# Antibody Fv replacements against an AraC family transcriptional regulator

Target, an AraC family transcriptional regulator from the FCB group: MSSLHELVETFRQDLPSPDPAWPPMVQETVAYLHHHLFDPDFSVATLRDTLRLHDHNVSSVFAACLGSGIRAYVNRRRVEAAQMLLRQTTASITEVALAVGYANVSTFTQAFRRATGLTPTTYRQAQKK

Starting Fv (H: heavy, L: light, each numbered sequentially; target residues have no prefix): VH: QVQLQESGAELVRPGASVKLSCKASGYTFTDYDMNWVKQRPGQGLEWIGNIDPDDGYTNYNQKFKDKATLTVDKSSNTAYIQLSSPTSEDSAVYYCTRWDKENRYWGQGTTLTVSA VL: DIQLTQSPALMSASPGEKVTMTCSASSSVSLFYWYQQKPRSSPKPWIYLASNLASGVPARFSGSGSGTSYSLTISSMEAEDAATYYCQQLDNSSVTFGGGTKLELK

The two are predicted to dock like this:
Amino acid sequence: MSSLHELVETFRQDLPSPDPAWPPMVQETVAYLHHHLFDPDFSVATLRDTLRLHDHNVSSVFAACLGSGIRAYVNRRRVEAAQMLLRQTTASITEVALAVGYANVSTFTQAFRRATGLTPTTYRQAQKK
Amino acid sequence: QVQLQESGAELVRPGASVKLSCKASGYTFTDYDMNWVKQRPGQGLEWIGNIDPDDGYTNYNQKFKDKATLTVDKSSNTAYIQLSSPTSEDSAVYYCTRWDKENRYWGQGTTLTVSA
Amino acid sequence: DIQLTQSPALMSASPGEKVTMTCSASSSVSLFYWYQQKPRSSPKPWIYLASNLASGVPARFSGSGSGTSYSLTISSMEAEDAATYYCQQLDNSSVTFGGGTKLELK
């Protein structure tokens, strides 16, 4: 019997390690993102503070390696975790949103719809068929 | 298709502040930094700086820190560069450009002429 | 900031000749690019991540190098290849362009 916390922690731990061919700054950034993925207080500004990346091209170098910006990466991974929770649990949409790091359901639903084309509710229903 | 549409050519007097624009379409504007590049006639390319449209965070080439100010308007998907106290040294083509892993998208360039 | 030095600044080649130009970095870089620019046009992406041809770039072009030393090679010069080529690096603290190599048709 796994709680939402246990499921998202397993998801986070199963994320691929940073590519050793990336610049050290990108590797460090990805490691930070994977550790803080579900923090509701996450911001790129806090990342810059914690990793001492002020006056650095972190977002541009990250996009050159990963294909998109840091915020877009975080949202993509959070939605992936949410899809897993919607498939594997009966948790409410609100509970799923909070578990994957969104402060409110509206922000979560918008990000989920942008990534999948479906609302979280519709996505869960489609998985049963 | 990604498109970067820059504002039209500008002719200004020395000292008259000028603001150039770059309207983005075909992608999520806040997902990528917007870079600005200067090219004087017959000269090479100089990176001015970039801006993260999500939170407005900027990085500047030290040469341009006191010359250029980068801003964005998220509601119109538009990036701006403002040049303070222009001189003849600022007469150039100014490009906006967005980069990802494989692609380098460039605007058509805005020619700025600072006449004595 | 990392400085990029392109050599030569100016060169010419006859049709069919092999062309090689270089770009040296003042310290090691990992994200490296080449652009082609013709008069009155914006720079065109040409080679990304040191060795990958951008879309639409002819197979006669290649890029190589790592660390501080990079090159662009044209296996057999064609008239349309006459242009200025710029190298560029993207690093955690800077973006730098080389001064350019102008390639003329002889």

All structures and effects on binding were computed, not measured.

## H:Y57→Q + L:S94→N

H:Y57 in CDR-H2 lay against R48 and H54 and hydrogen-bonded to the D55 backbone, while L:S94 in CDR-L3 grazed N57. Modelling the pair suggested poorer binding, so the starting Fv remained the working design. The glutamine kept the R48 contact and bonded to the H54 backbone, but no longer rested against H54. L:N94 stayed marginal. Losing the aromatic ring may have been the cost.

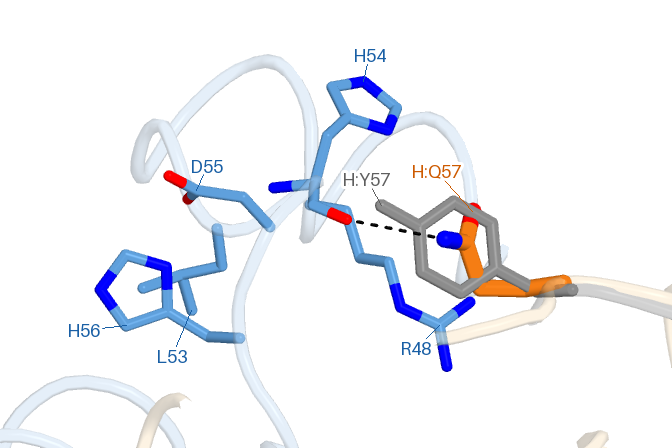
H:Y57→Q near R48, H54 and D55, with the old side chain gray, the new one orange and target residues blue. These views use one predicted model apiece and draw its polar contacts as dashes; the text goes by what most predictions agree on, which may be fewer bonds.

## H:Y32→D

H:Y32 in CDR-H1 bonded to the G67 backbone and leaned on S68. Adding aspartate was predicted to make binding about the same, and it was not kept. H:D32 took over from H:D31 in bonding to the G69 backbone. H:D52 gained a salt bridge to R71, while H:D33 loosened against S59 and S60. The gains and losses probably cancelled.

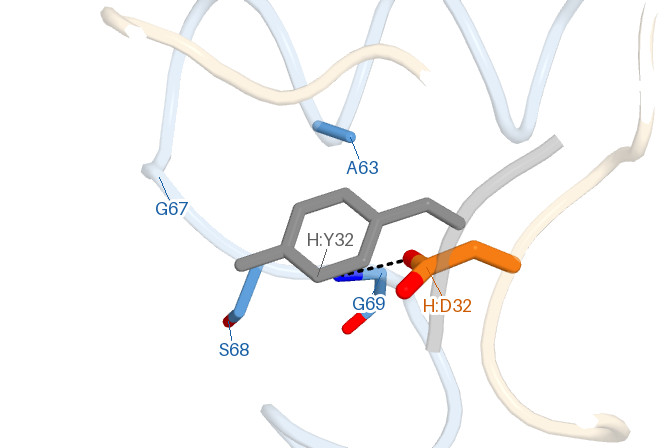
H:Y32→D beside G67, S68 and G69.

## H:Y57→H + L:S93→R

H:Y57 contacted R48, H54 and the D55 backbone, and L:S93 in CDR-L3 only skirted D55, H56 and N57. What the pair produced in the model was tighter binding, and this mutant became the working design. The histidine kept a ring against R48 and H54 and bonded to the H54 backbone. The arginine formed a salt bridge with D55, and both touched and hydrogen-bonded to H56. That new charge pair is a plausible explanation, though neither replacement was tested alone.

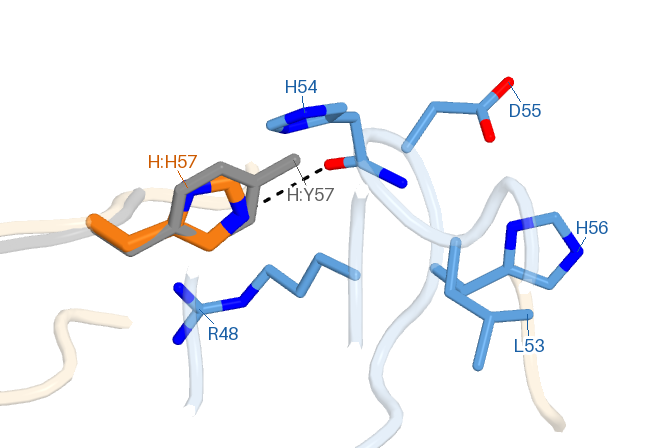
H:Y57→H among R48, H54 and D55.

## L:L90→E

L:L90 in CDR-L3 sat against S60 and V61. Engineered into the working design, glutamate loosened predicted binding and was dropped. It kept both contacts and added hydrogen bonds to N57 and S60, but H:D33 lost its bond to S60 and H:N59 its bond to the H56 backbone. A charge beside the nonpolar V61 may have been costly to bury and disturbed the existing network.

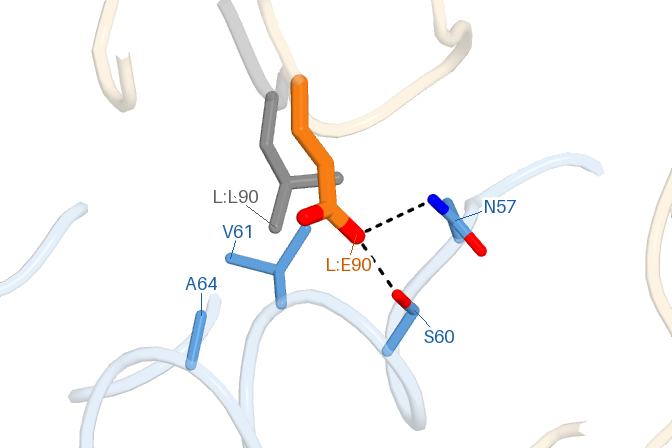
L:L90→E next to N57, S60 and V61.

## H:N50→D

H:N50 in CDR-H2 hydrogen-bonded to N57 and S60. Relative to the working design, aspartate seemed to disfavor the modelled complex and was set aside. Despite its similar shape, it hardly reached either residue. The site probably needed the amide, which can donate hydrogen bonds where a carboxylate only accepts them.

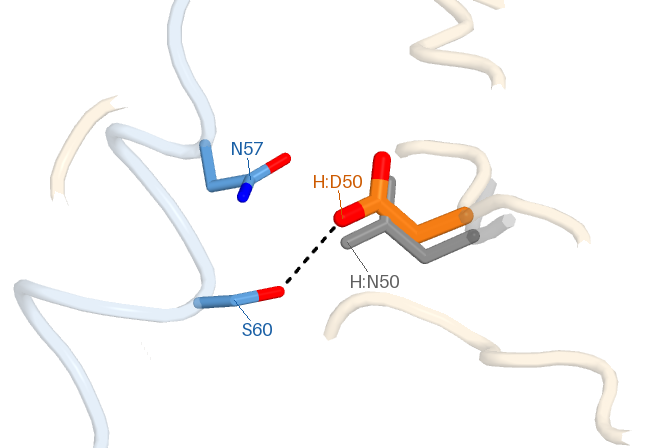
H:N50→D facing N57 and S60.

## H:D55→R

H:D55 in CDR-H2 formed a salt bridge with R48. When arginine was introduced, the predicted complex was weaker, and the mutant was discarded. The bridge was gone, leaving just a glancing contact with S43. Placing a positive charge near R48 likely added repulsion to the lost attraction.

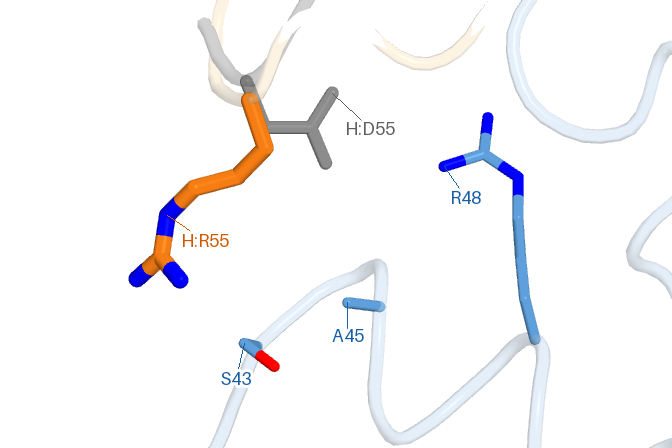
H:D55→R near S43, A45 and R48.

## H:K101→F + L:R93→N

H:K101 in CDR-H3 touched A64 and made a backbone-to-backbone bond with A63, while L:R93 engaged D55 and H56. Modelling these replacements suggested poorer binding, and neither was kept. The phenylalanine retained the backbone bond but moved to C65 and G67, and H:Y32 lost its bond to G67. L:N93 still bonded to H56 but could not replace the D55 salt bridge. Either change could have been responsible.

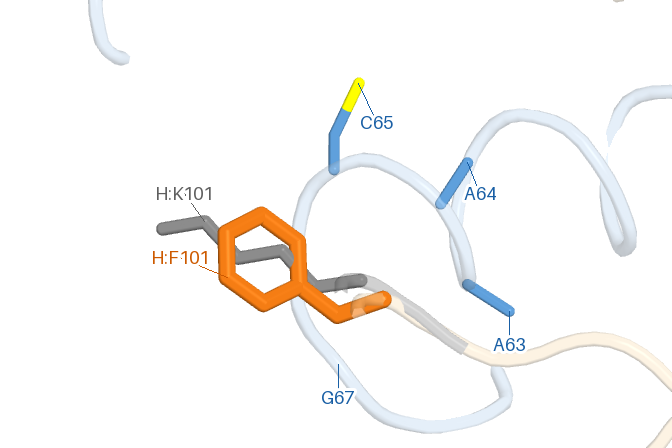
H:K101→F alongside A63, A64, C65 and G67.

## H:D33→N + L:D91→G

H:D33 in CDR-H1 touched S59 and bonded to both the side chain and backbone of S60. L:D91 in CDR-L3 bonded to N57 through its own backbone. Adding the pair was expected to make binding little different, and the working design stood. The asparagine held on only to the S60 side chain, the glycine lost the N57 bond, and H:D52 gained a bond to S59. Neither negative charge appeared essential.

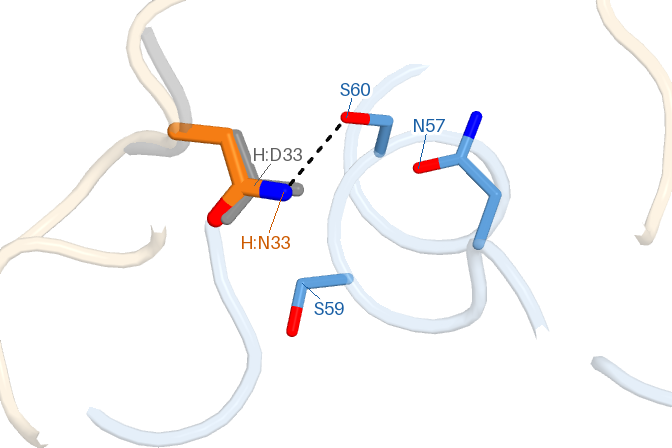
H:D33→N by N57, S59 and S60.

## H:D55→G + L:S30→L

H:D55 paired with R48, and L:S30 in CDR-L1 brushed P23. What these replacements produced was essentially unaltered predicted binding, so they were not adopted. The glycine made no stable contact. The leucine settled against P23, but neighboring L:L31 let go of P23, V61 and C65, and H:D52 gained a bond to S59. The H:D55 bridge thus looked dispensable in this combination, hinting that the earlier arginine had suffered from its own charge or bulk.

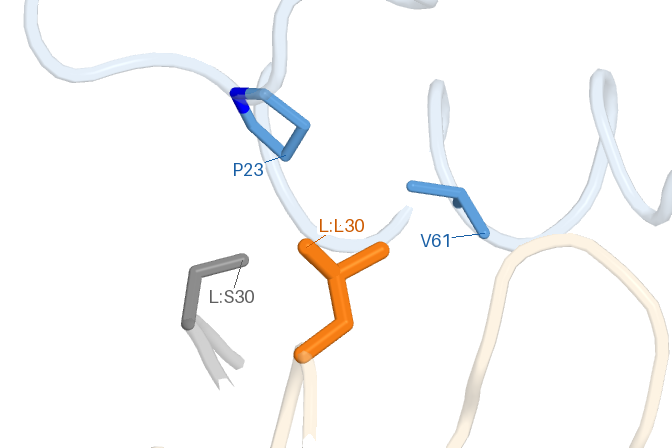
L:S30→L near P23 and V61.

## H:H57→T + L:N92→H

H:H57 rested on R48 and H54 and bonded to the H54 backbone. L:N92 in CDR-L3 touched M25 and H56, bonded to H56, and shared a backbone bond with N57. Engineered into the working design, the pair loosened computed binding and was rejected. The threonine reached only R48, while L:H92 kept its contacts apart from the H56 hydrogen bond. As with glutamine, lacking a ring at H:57 may have hurt, but both cases involved a second replacement.

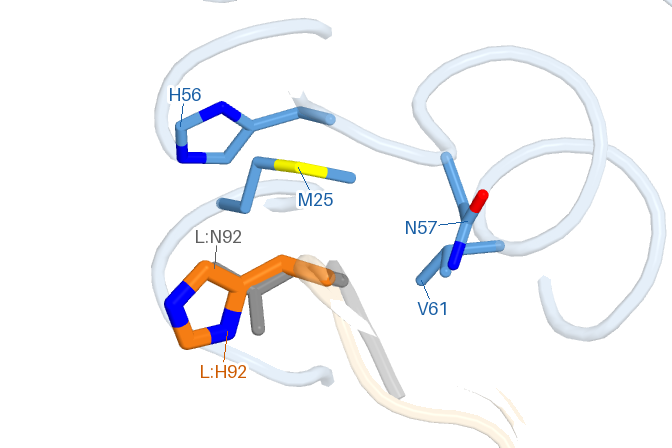
L:N92→H among M25, H56, N57 and V61.

## H:N35→Q + H:R104→Q

H:N35 in CDR-H1 came just within reach of S60, and H:R104 in CDR-H3 grazed A64. Relative to the working design, the pair seemed to favor complex formation in the model, and both were carried forward. H:Q35, longer by a methylene group, now hydrogen-bonded to S60, while H:Q104 had no lasting target contact. The added reach is the visible explanation, although removing the arginine may also have contributed.

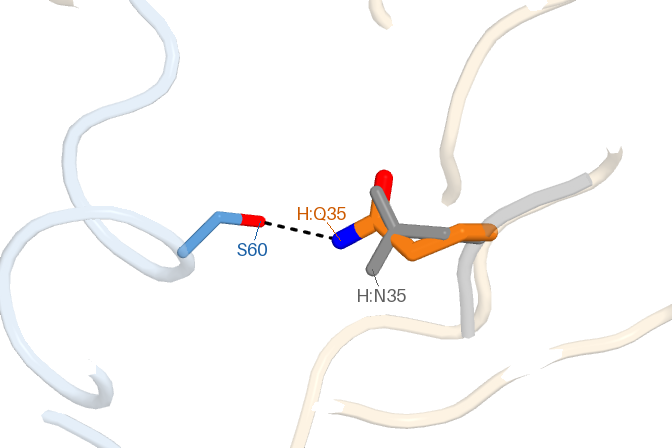
H:N35→Q beside S60.

## H:D33→G + H:D100→K

H:D33 engaged S59 and S60, and H:D100 in CDR-H3 lay against G67. When both were replaced, the predicted complex was much weaker, and the mutant was dropped. The lysine still touched G67, but the glycine offered nothing to either serine. The bonds from H:Y32 to G67 and from L:D91 to N57 also disappeared. Since asparagine had been tolerated at H:33, losing a polar side chain there may have mattered, as may the charge reversal at H:100.

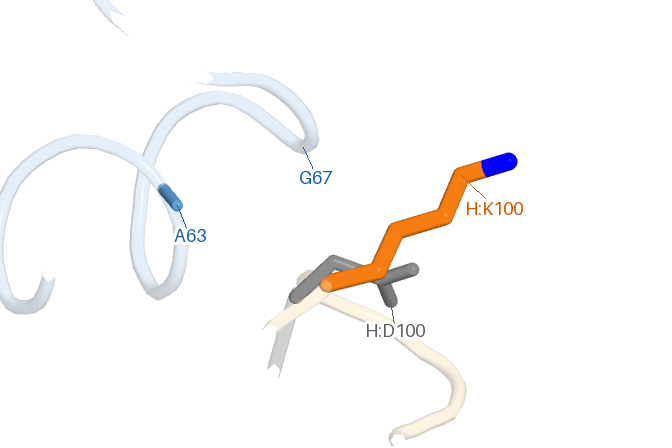
H:D100→K near A63 and G67.

## H:D31→L

H:D31 in CDR-H1 touched A72 and made a backbone-to-backbone bond with G69. Modelling leucine suggested poorer binding, and the aspartate stayed. The leucine lay against R71 and A72, but the G69 bond was lost, as were the H:Y32 bond to G67 and the H:D33 contact with S59. The nonpolar side chain may have shifted the loop out of register with the target backbone.

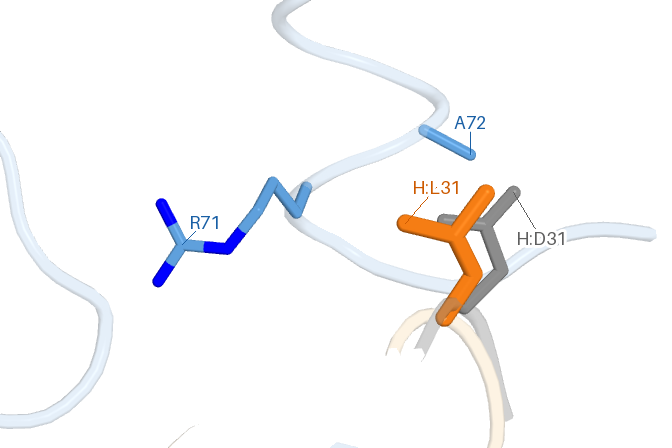
H:D31→L next to R71 and A72.

## H:D33→F + L:L90→N

H:D33 contacted S59 and S60, and L:L90 contacted S60 and V61. Adding the pair was predicted to make binding far weaker, and it was discarded. The model could not place the Fv reliably, so there were no contacts to explain the result. A bulky ring at a polar site and an amide at a nonpolar one could each have upset the fit around S60.

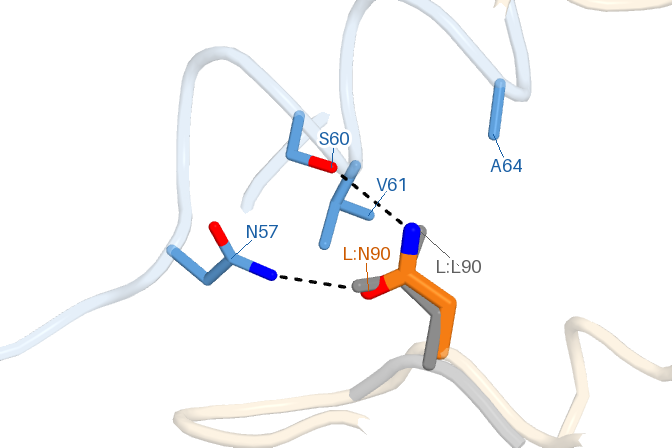
L:L90→N with N57, S60, V61 and A64.

## L:S30→T + L:L49→S

L:S30 brushed P23, and L:L49 in CDR-L2 was at the fringe of A64. What the pair produced was nearly unaltered computed binding, and neither was retained. The threonine stayed marginal, the serine made no stable contact, and L:L31 exchanged C65 for A64. Both positions were probably too peripheral for these replacements to matter.

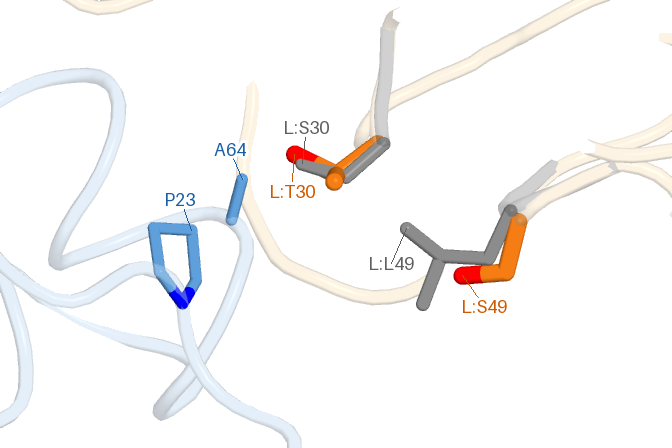
L:S30→T + L:L49→S near P23 and A64.

## H:D54→G

H:D54 in CDR-H2 lay against R71 and formed a salt bridge with it. Engineered into the working design, glycine tightened predicted binding and was carried forward. It scarcely contacted R71 itself, but H:D52 and H:D55 both gained salt bridges to that arginine, and the H:T30 backbone bonded to it. Removing the side chain probably gave R71 room, or the loop freedom, to make a better arrangement.

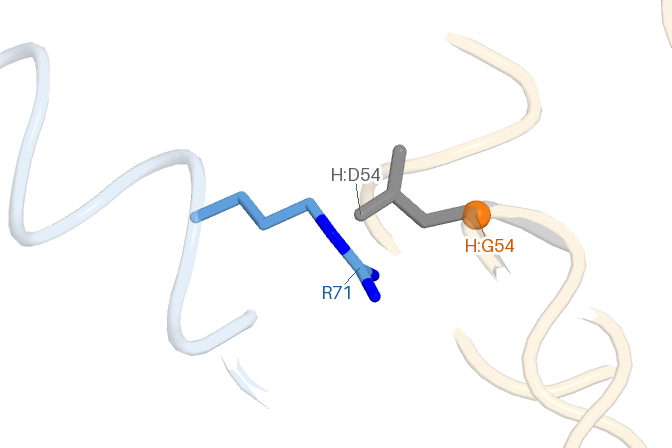
H:D54→G beside R71.

## H:Q35→N + L:N92→D

H:Q35 bonded to S60, while L:N92 touched M25 and H56 and shared a backbone bond with N57. Relative to the working design, the pair seemed to disfavor the predicted complex and was not kept. L:D92 preserved those contacts and L:R93 regained its hold on H56, but the shorter H:N35 lost the S60 bond. This supported a role for glutamine's reach, though the new charge at L:92 may also have been unwelcome.

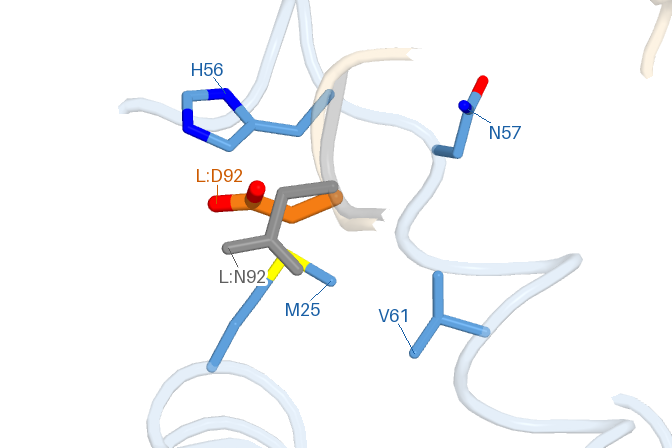
L:N92→D among M25, H56, N57 and V61.

## The final design

The best design carried H:N35→Q + H:D54→G + H:Y57→H + H:R104→Q + L:S93→R. It was predicted to bind far better than the starting Fv, with a confidently modelled interface.

Final sequence: VH: QVQLQESGAELVRPGASVKLSCKASGYTFTDYDMQWVKQRPGQGLEWIGNIDPGDGHTNYNQKFKDKATLTVDKSSNTAYIQLSSPTSEDSAVYYCTRWDKENQYWGQGTTLTVSA VL: DIQLTQSPALMSASPGEKVTMTCSASSSVSLFYWYQQKPRSSPKPWIYLASNLASGVPARFSGSGSGTSYSLTISSMEAEDAATYYCQQLDNRSVTFGGGTKLELK

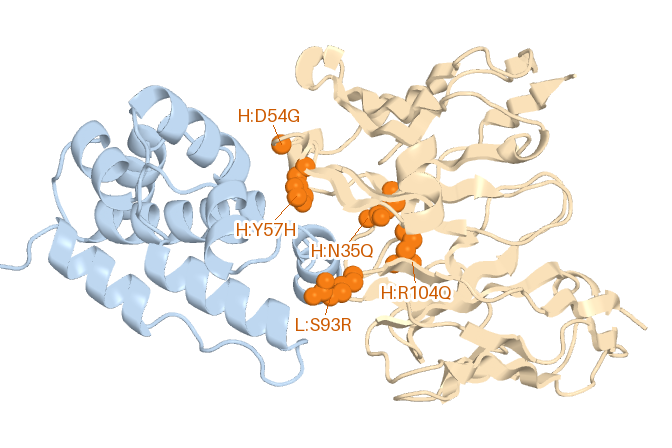
The final complex, with the target pale blue, the binder pale orange and side chains that differ from the start as orange spheres.

## What the target wants from a binder

The predictions favored a polar network around N57 and S60: an amide at H:50, a small polar side chain at H:33 and, probably, the longer glutamine at H:35. Leucine at L:90 suited the adjacent V61. Backbone bonds from H:D31, H:K101 and L:N92 further tied the loops to G69, A63 and N57.

They also favored complementary charges, with H:D52 and H:D55 facing R48 and R71 and glycine between them at H:54. Arginine at L:93 against D55 and an aromatic ring at H:57 against R48 and H54 looked useful, on evidence from paired replacements only.

The replacements to avoid, by these predictions, were acids at H:50 and L:90, arginine at H:55 and leucine at H:31. Glycine and phenylalanine at H:33 were also suspect, each having appeared in a paired mutant with a large predicted loss.